The starting design is an 81-residue minibinder whose three helices lie against part of a LysR-family helix-turn-helix regulatory protein from Alphaproteobacteria. All structures and binding outcomes here are computed, not measured in experiments.

Target sequence: MKLSHRQIEAFRAIIESGSVTAAAELLFLTQPSVSRLLADLEAELGFALFARIGRSLTPTPEADAC

Starting binder sequence: MSEAERERLRAQLTAFQESFREIADILRGGPSPETARFLARNPGVDADDDEEAARAAARRMRRLLLRLIDAIEAEKRAIDA

Co-folded model of the target and the binder:
Amino acid sequence: MKLSHRQIEAFRAIIESGSVTAAAELLFLTQPSVSRLLADLEAELGFALFARIGRSLTPTPEADAC
Amino acid sequence: MSEAERERLRAQLTAFQESFREIADILRGGPSPETARFLARNPGVDADDDEEAARAAARRMRRLLLRLIDAIEAEKRAIDA
Repeated sequence: MKLSHRQIEAFRAIIESGSVTAAAELLFLTQPSVSRLLADLEAELGFALFARIGRSLTPTPEADAC
Repeated sequence: MSEAERERLRAQLTAFQESFREIADILRGGPSPETARFLARNPGVDADDDEEAARAAARRMRRLLLRLIDAIEAEKRAIDA
């Protein structure tokens, strides 16, 4: 397991601020950098902490959103 | 692995556990509306109706963090073996 303080700081900042953008500002990072830190954290843990982006979409009645 | 290296790794894992426990405590105390909404991200559900889902998501996240703390404890015990 190769966790890092930066990964955990990114996670905490998101929980405290409620947004990736605000967390990036608090940490003096870019939004993509914060998202990558979270993805790396989830990879090290072996499970997702947040809803995956591809699964957050609500299907339309036509149901072609897969 | 030397005893100094084991002690350093154990201390690092303990610090991670404490950080995760702090985050779990934030979620237990009722996260801000912004945080609760972020945790429950379900685009197709009304924001006002999402409050119960957001609270459930916060409780689920807290439960996951407590499991993570336990998993890190097992990792620490593996260092000593």

On the binder's first helix, F16, F20, I23 and L27 cover a mostly hydrophobic strip of the target that includes L3, I8, F11 and I15, while E22 forms a salt bridge with target R12. On the second, T35 hydrogen-bonds to the backbone of target I15 and G18, and F38 rests against target I14, G18 and F50. The third brings M61, L64, L65 and L68 onto the target's F11, L45, F47, L49 and F50. Each new design makes substitutions in the best binder so far, the incumbent, and is compared with it.

Is F16L/E22F/R41N an upgrade over the starting design for binding? No, it's predicted to be a large downgrade. The variant has no reliable placement on the target, so only the old contacts offer clues. Leucine shrinks the side chain that covered target L3, S4, H5 and I8, and phenylalanine cannot keep the salt bridge to target R12. Either loss could matter, whereas binder R41 only grazed target S56.

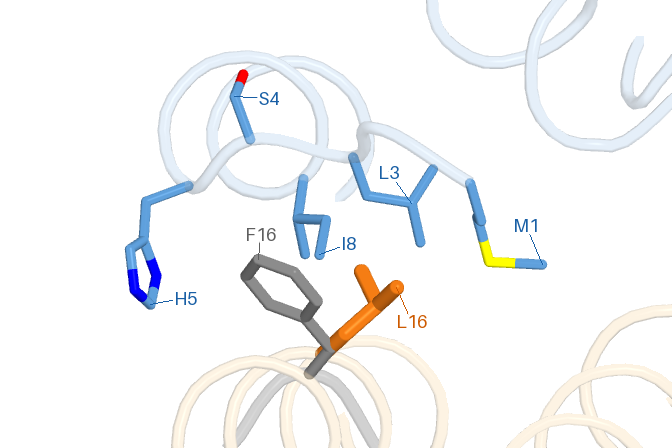
F16L laid onto the earlier pose near target M1, L3, S4, H5 and I8, with the old side chain gray, the new one orange and target residues blue. Each close-up shows one of several predicted models, with close polar atoms joined by dashes; the discussion ignores those that don't recur across predictions.

Is binding better after G44P/A71M, or not? Not better; the prediction is about unchanged. The longer M71 reaches target F47, and P44 brushes target S17. However, the binder shifts, gaining hydrogen bonds from S32 to target E16 while losing those from T35 to the target backbone. The gains and losses may cancel.

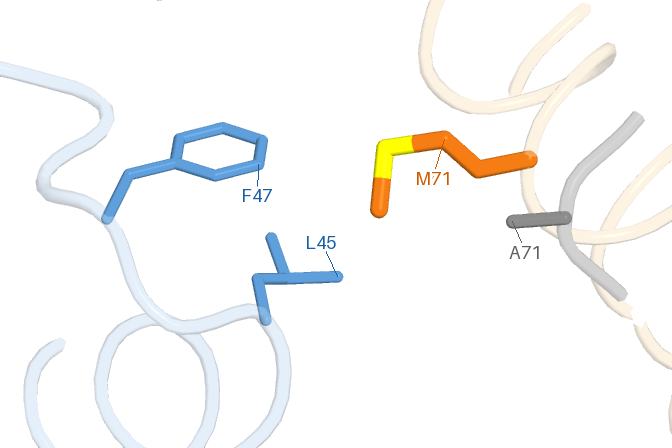
A71M beside target L45 and F47.

Would ordering F16H/E18D/S19E give you a better binder than you have now? Yes, a better binder is predicted. H16 still lies against target L3, S4 and I8, and its polar ring adds a hydrogen bond to the L3 backbone. Where S19 hardly reached target I8, E19 leans on it and hydrogen-bonds to target H5. Position 18 makes no lasting contact either way. Adding polar bonds while keeping most packing plausibly helps, and this design becomes the incumbent.

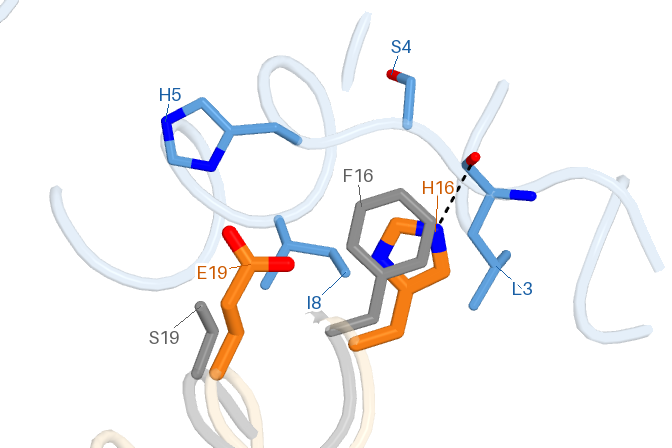
F16H and S19E with target L3, S4, H5 and I8.

Is the L68I variant likely to gain or lose affinity for the target? It is expected to gain. Leucine touched target L45, while isoleucine touches both L45 and F47, although binder I72 loses target M1. The side chains are equal in size, so branching nearer the backbone seems to fit this hydrophobic patch better. I68 is carried forward.

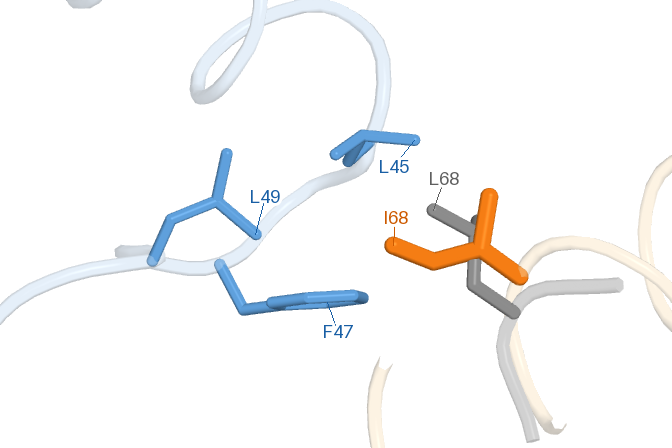
L68I next to target L45, F47 and L49.

Is H16F/E19S an upgrade over the incumbent? No, it's a predicted downgrade. Restoring the original residues removes the hydrogen bonds to the target's L3 backbone and H5, and a new contact between binder F38 and target V20 does not appear to compensate. Because D18 stays in place, this comparison shows the value of H16 and E19 as a pair, without separating them. Both are kept.

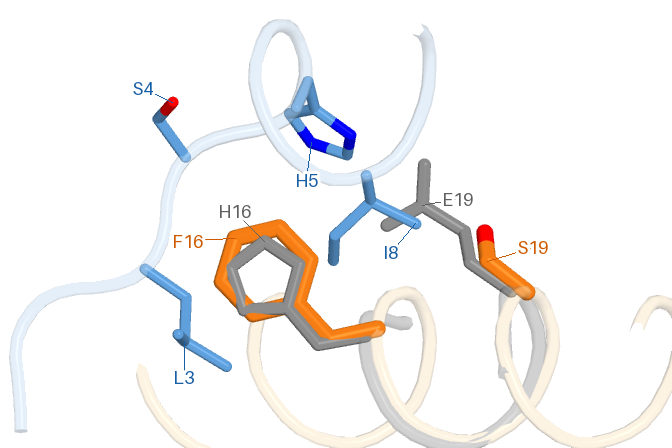
H16F and E19S with target L3, S4, H5 and I8.

Is binding better after P43V/A71M, or not? Better, yes, as modelled. A71 only skimmed target M1, but the long, flexible methionine spreads over target M1, L45 and F47. Neither residue at position 43 holds a contact here, yet neighboring N42 gains a backbone-to-backbone hydrogen bond with target A51, perhaps because removing proline frees the loop. Binder F38 also picks up target S19. Either substitution may contribute, and both join the incumbent.

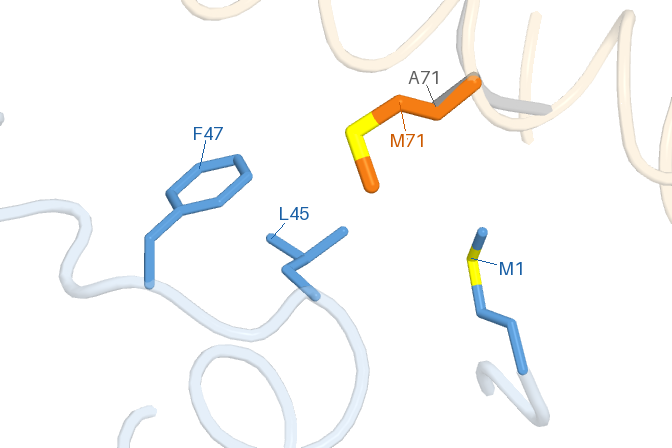
A71M near target M1, L45 and F47, with the old binder laid onto the new pose.

Would ordering E34R/R77E give you a better binder? No, the prediction is an equivalent one. R34 settles against target G18, which E34 only grazed, and position 77 has no stable contact before or after. Reversing these peripheral charges seems to matter little, so the incumbent stays.

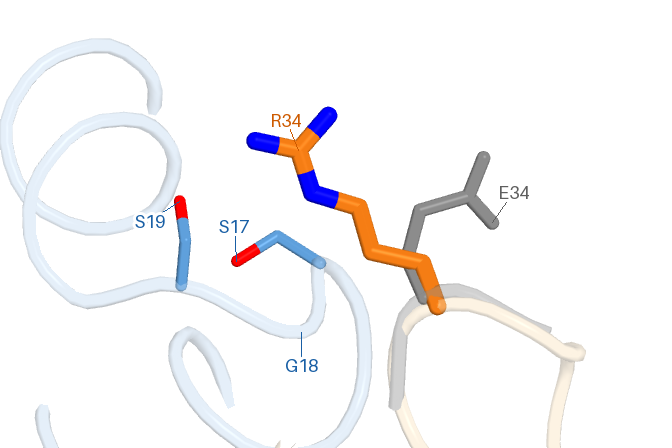
E34R beside target S17, G18 and S19.

Is G44P/L64R likely to gain or lose affinity? It is predicted to gain. P44 rests on target A51, where glycine made no lasting contact, and may stiffen the loop. R64 trades leucine's contact with target F47 for a hydrogen bond to the backbone of target L49, a job suited to arginine's reach and polar tip. Their contributions cannot be separated, and both are carried forward.

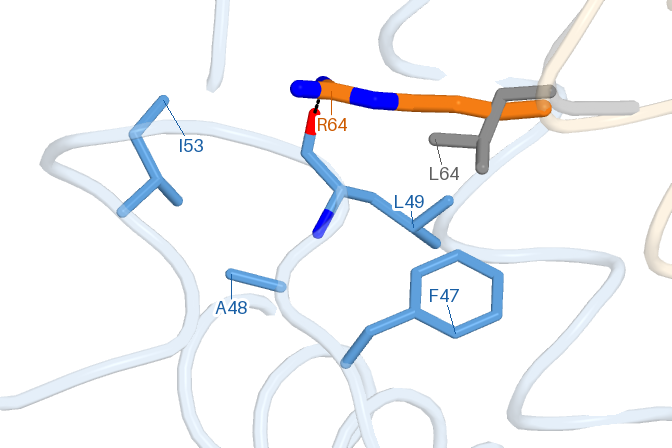
L64R among target F47, A48, L49 and I53.

Is E19S/L65V an upgrade over the incumbent? No, it's computed to be a sideways move. Serine gives up the hydrogen bond to target H5, while valine still reaches target F11. Other packing is reshuffled: binder H16 loses target L3 and S4, for example, while R64 gains target F47. E19 may therefore be dispensable, unless the other changes mask its loss. Neither substitution is kept.

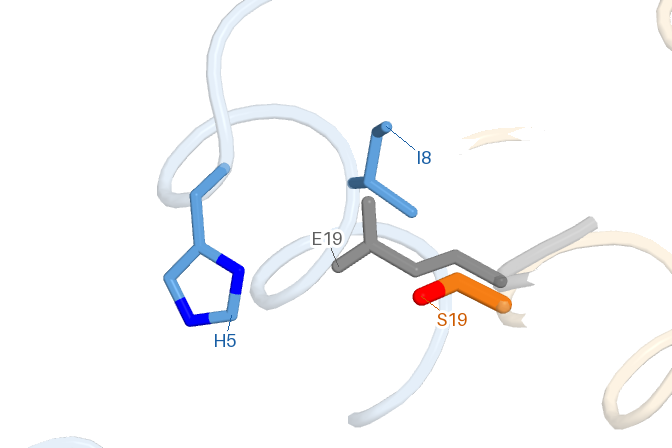
E19S near target H5 and I8.

Is binding better after I68V/I72V, or not? Not better; predicted binding is about the same. V68 retains target L45 and F47, perhaps because valine branches as isoleucine does. V72 loosens against target L3 and binder F20 loses target F11, while R64 gains target F47. The trimming looks tolerable, but the incumbent keeps its isoleucines.

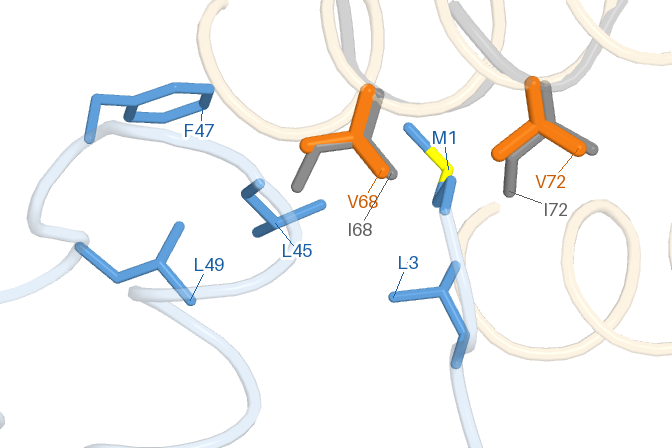
I68V and I72V with target M1, L3, L45, F47 and L49.

Would ordering L27P/F38Y give you a better binder? No, a far worse one is predicted. P27 loses leucine's contact with target I15, and proline tends to disrupt helices. F38 nestled among target I14, G18, S19, F50 and I53, whereas Y38 merely brushes G18, suggesting that its hydroxyl fits poorly there. The binder's loop also lets go of target F50 and A51. Either substitution could be responsible.

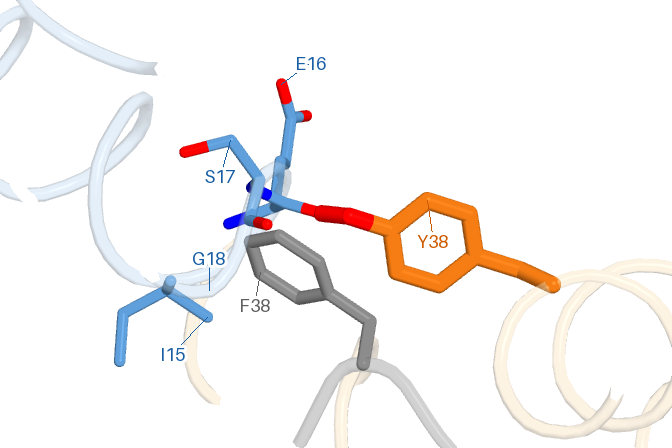
F38Y near target I15, E16, S17 and G18, with the old binder laid onto the new pose.

Is E19D/L65I likely to gain or lose affinity? Likely neither; modelled affinity holds. The shorter D19 exchanges contacts with target H5 and I8 for a salt bridge to target R12, and I65 stays on target F11. Binder H16 loses some packing while I26 gains target I15. Both substituted positions appear accommodating, and the incumbent stands.

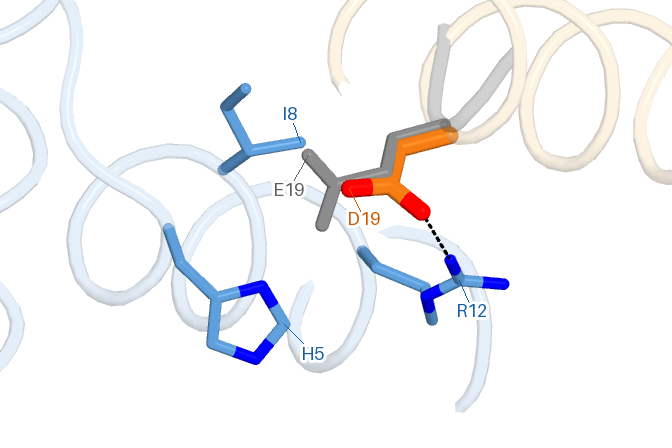
E19D with target H5, I8 and R12.

Is H16Y/E34S/T35D an upgrade for binding? No, it's a steep predicted downgrade. Y16 preserves histidine's contacts and adds target H5, and E34 had little contact to lose. D35, however, loses threonine's hydrogen bonds to the backbone of target I15 and G18, and binder N42 releases target F50 and A51. Aspartate cannot donate a hydrogen bond as threonine's hydroxyl can, which makes T35D the likeliest cause, though it is not tested alone.

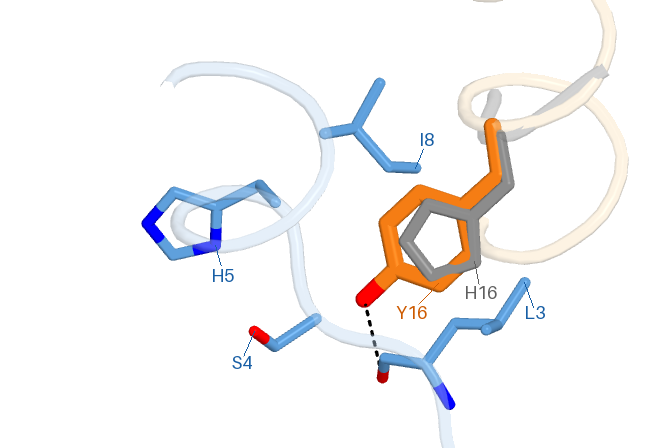
H16Y beside target L3, S4, H5 and I8.

Is binding better after F20H/F38Y, or not? It's predicted to be much worse, with no dependable bound arrangement to inspect. In the incumbent, F20 sits against target L3, I8 and F11, and F38 against a patch including target I14, F50 and I53. Both substitutions bring polar groups to largely nonpolar sites, where shedding water is probably costly.

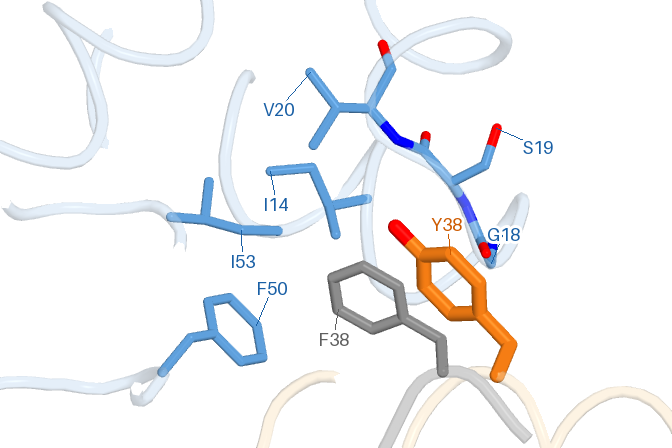
F38Y laid onto the earlier pose among target I14, G18, S19, V20, F50 and I53.

Would ordering E22R give you a better binder? No, expect an equivalent one. The salt bridge to target R12 disappears, and arginine finds no steady partner. Since this substitution comes alone, the bridge appears to add little, as is common for charge pairs exposed to water. The incumbent retains E22.

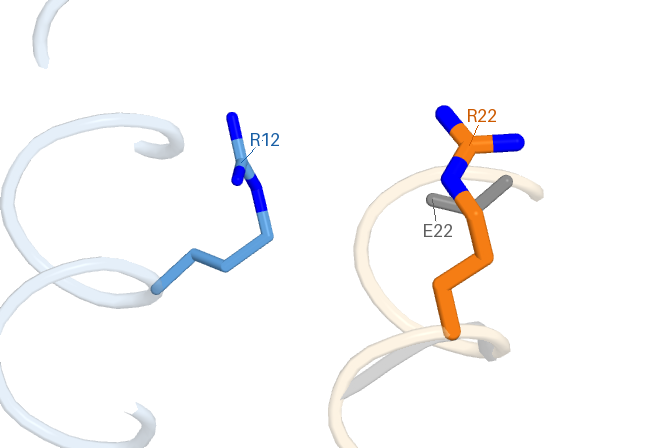
E22R near target R12.

Is F20Y/L27I/I68S likely to gain or lose affinity? It is predicted to lose a great deal, and the variant cannot be placed with confidence. Y20 brings a hydroxyl toward target L3, I8 and F11, I27 reshapes the side chain that met target I15, and small, polar S68 replaces the cover over target L45 and F47. Disrupted hydrophobic packing is a reasonable inference, but no single substitution can be blamed.

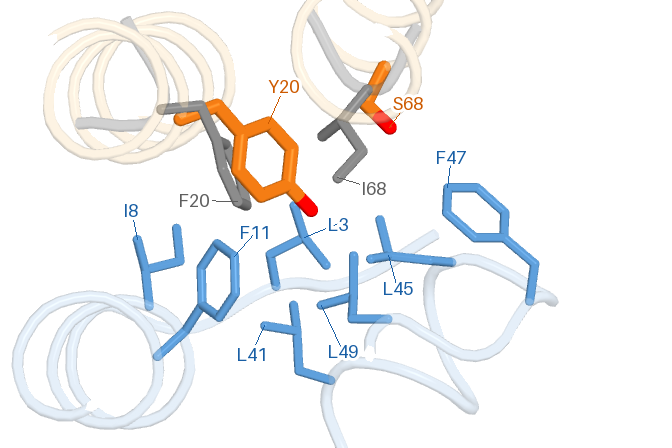
F20Y and I68S laid onto the earlier pose near target L3, I8, F11, L45 and F47.

The best design overall is the incumbent established by G44P/L64R. It carries F16H/E18D/S19E/P43V/G44P/L64R/L68I/A71M, has a confidently modelled interface, and is predicted to bind far better than the start.

Final binder sequence: MSEAERERLRAQLTAHQDEFREIADILRGGPSPETARFLARNVPVDADDDEEAARAAARRMRRRLLRIIDMIEAEKRAIDA

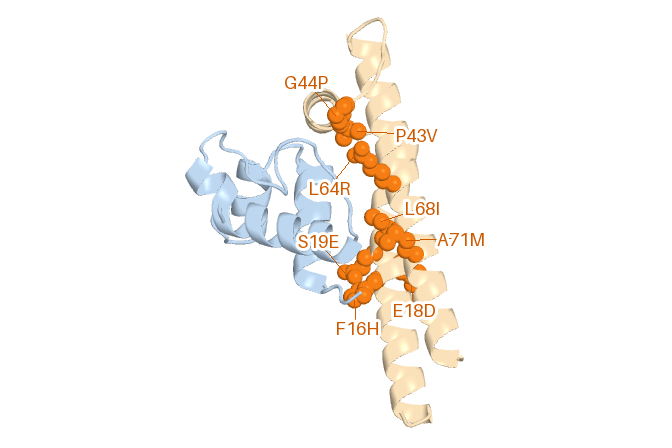
The whole final complex, with the target pale blue, the binder pale orange and side chains that differ from the start as orange spheres.

For this target, the predictions favor a hydrophobic center bordered by hydrogen bonds to the target's backbone. Binder F20, I23, L27, M61 and L65 cover the surface around target I8, F11 and I15, while F38 sits between target I14 and F50. The target's M1, L45 and F47 patch suits a branched nonpolar residue at binder position 68, with isoleucine preferred to leucine, and apparently a long one such as methionine at 71. Around the edge, the favored designs bond to the target backbone through H16, T35, N42 and R64, with V43 and P44 in the loop alongside.

There seems to be freedom at binder positions 19, 22, 34 and 77, and among branched nonpolar side chains at 65. What the predictions disfavor, always in combinations of substitutions, is added polarity at 20, 38 or 68, proline within the helix at 27, and replacing the hydrogen-bonding threonine at 35 with aspartate.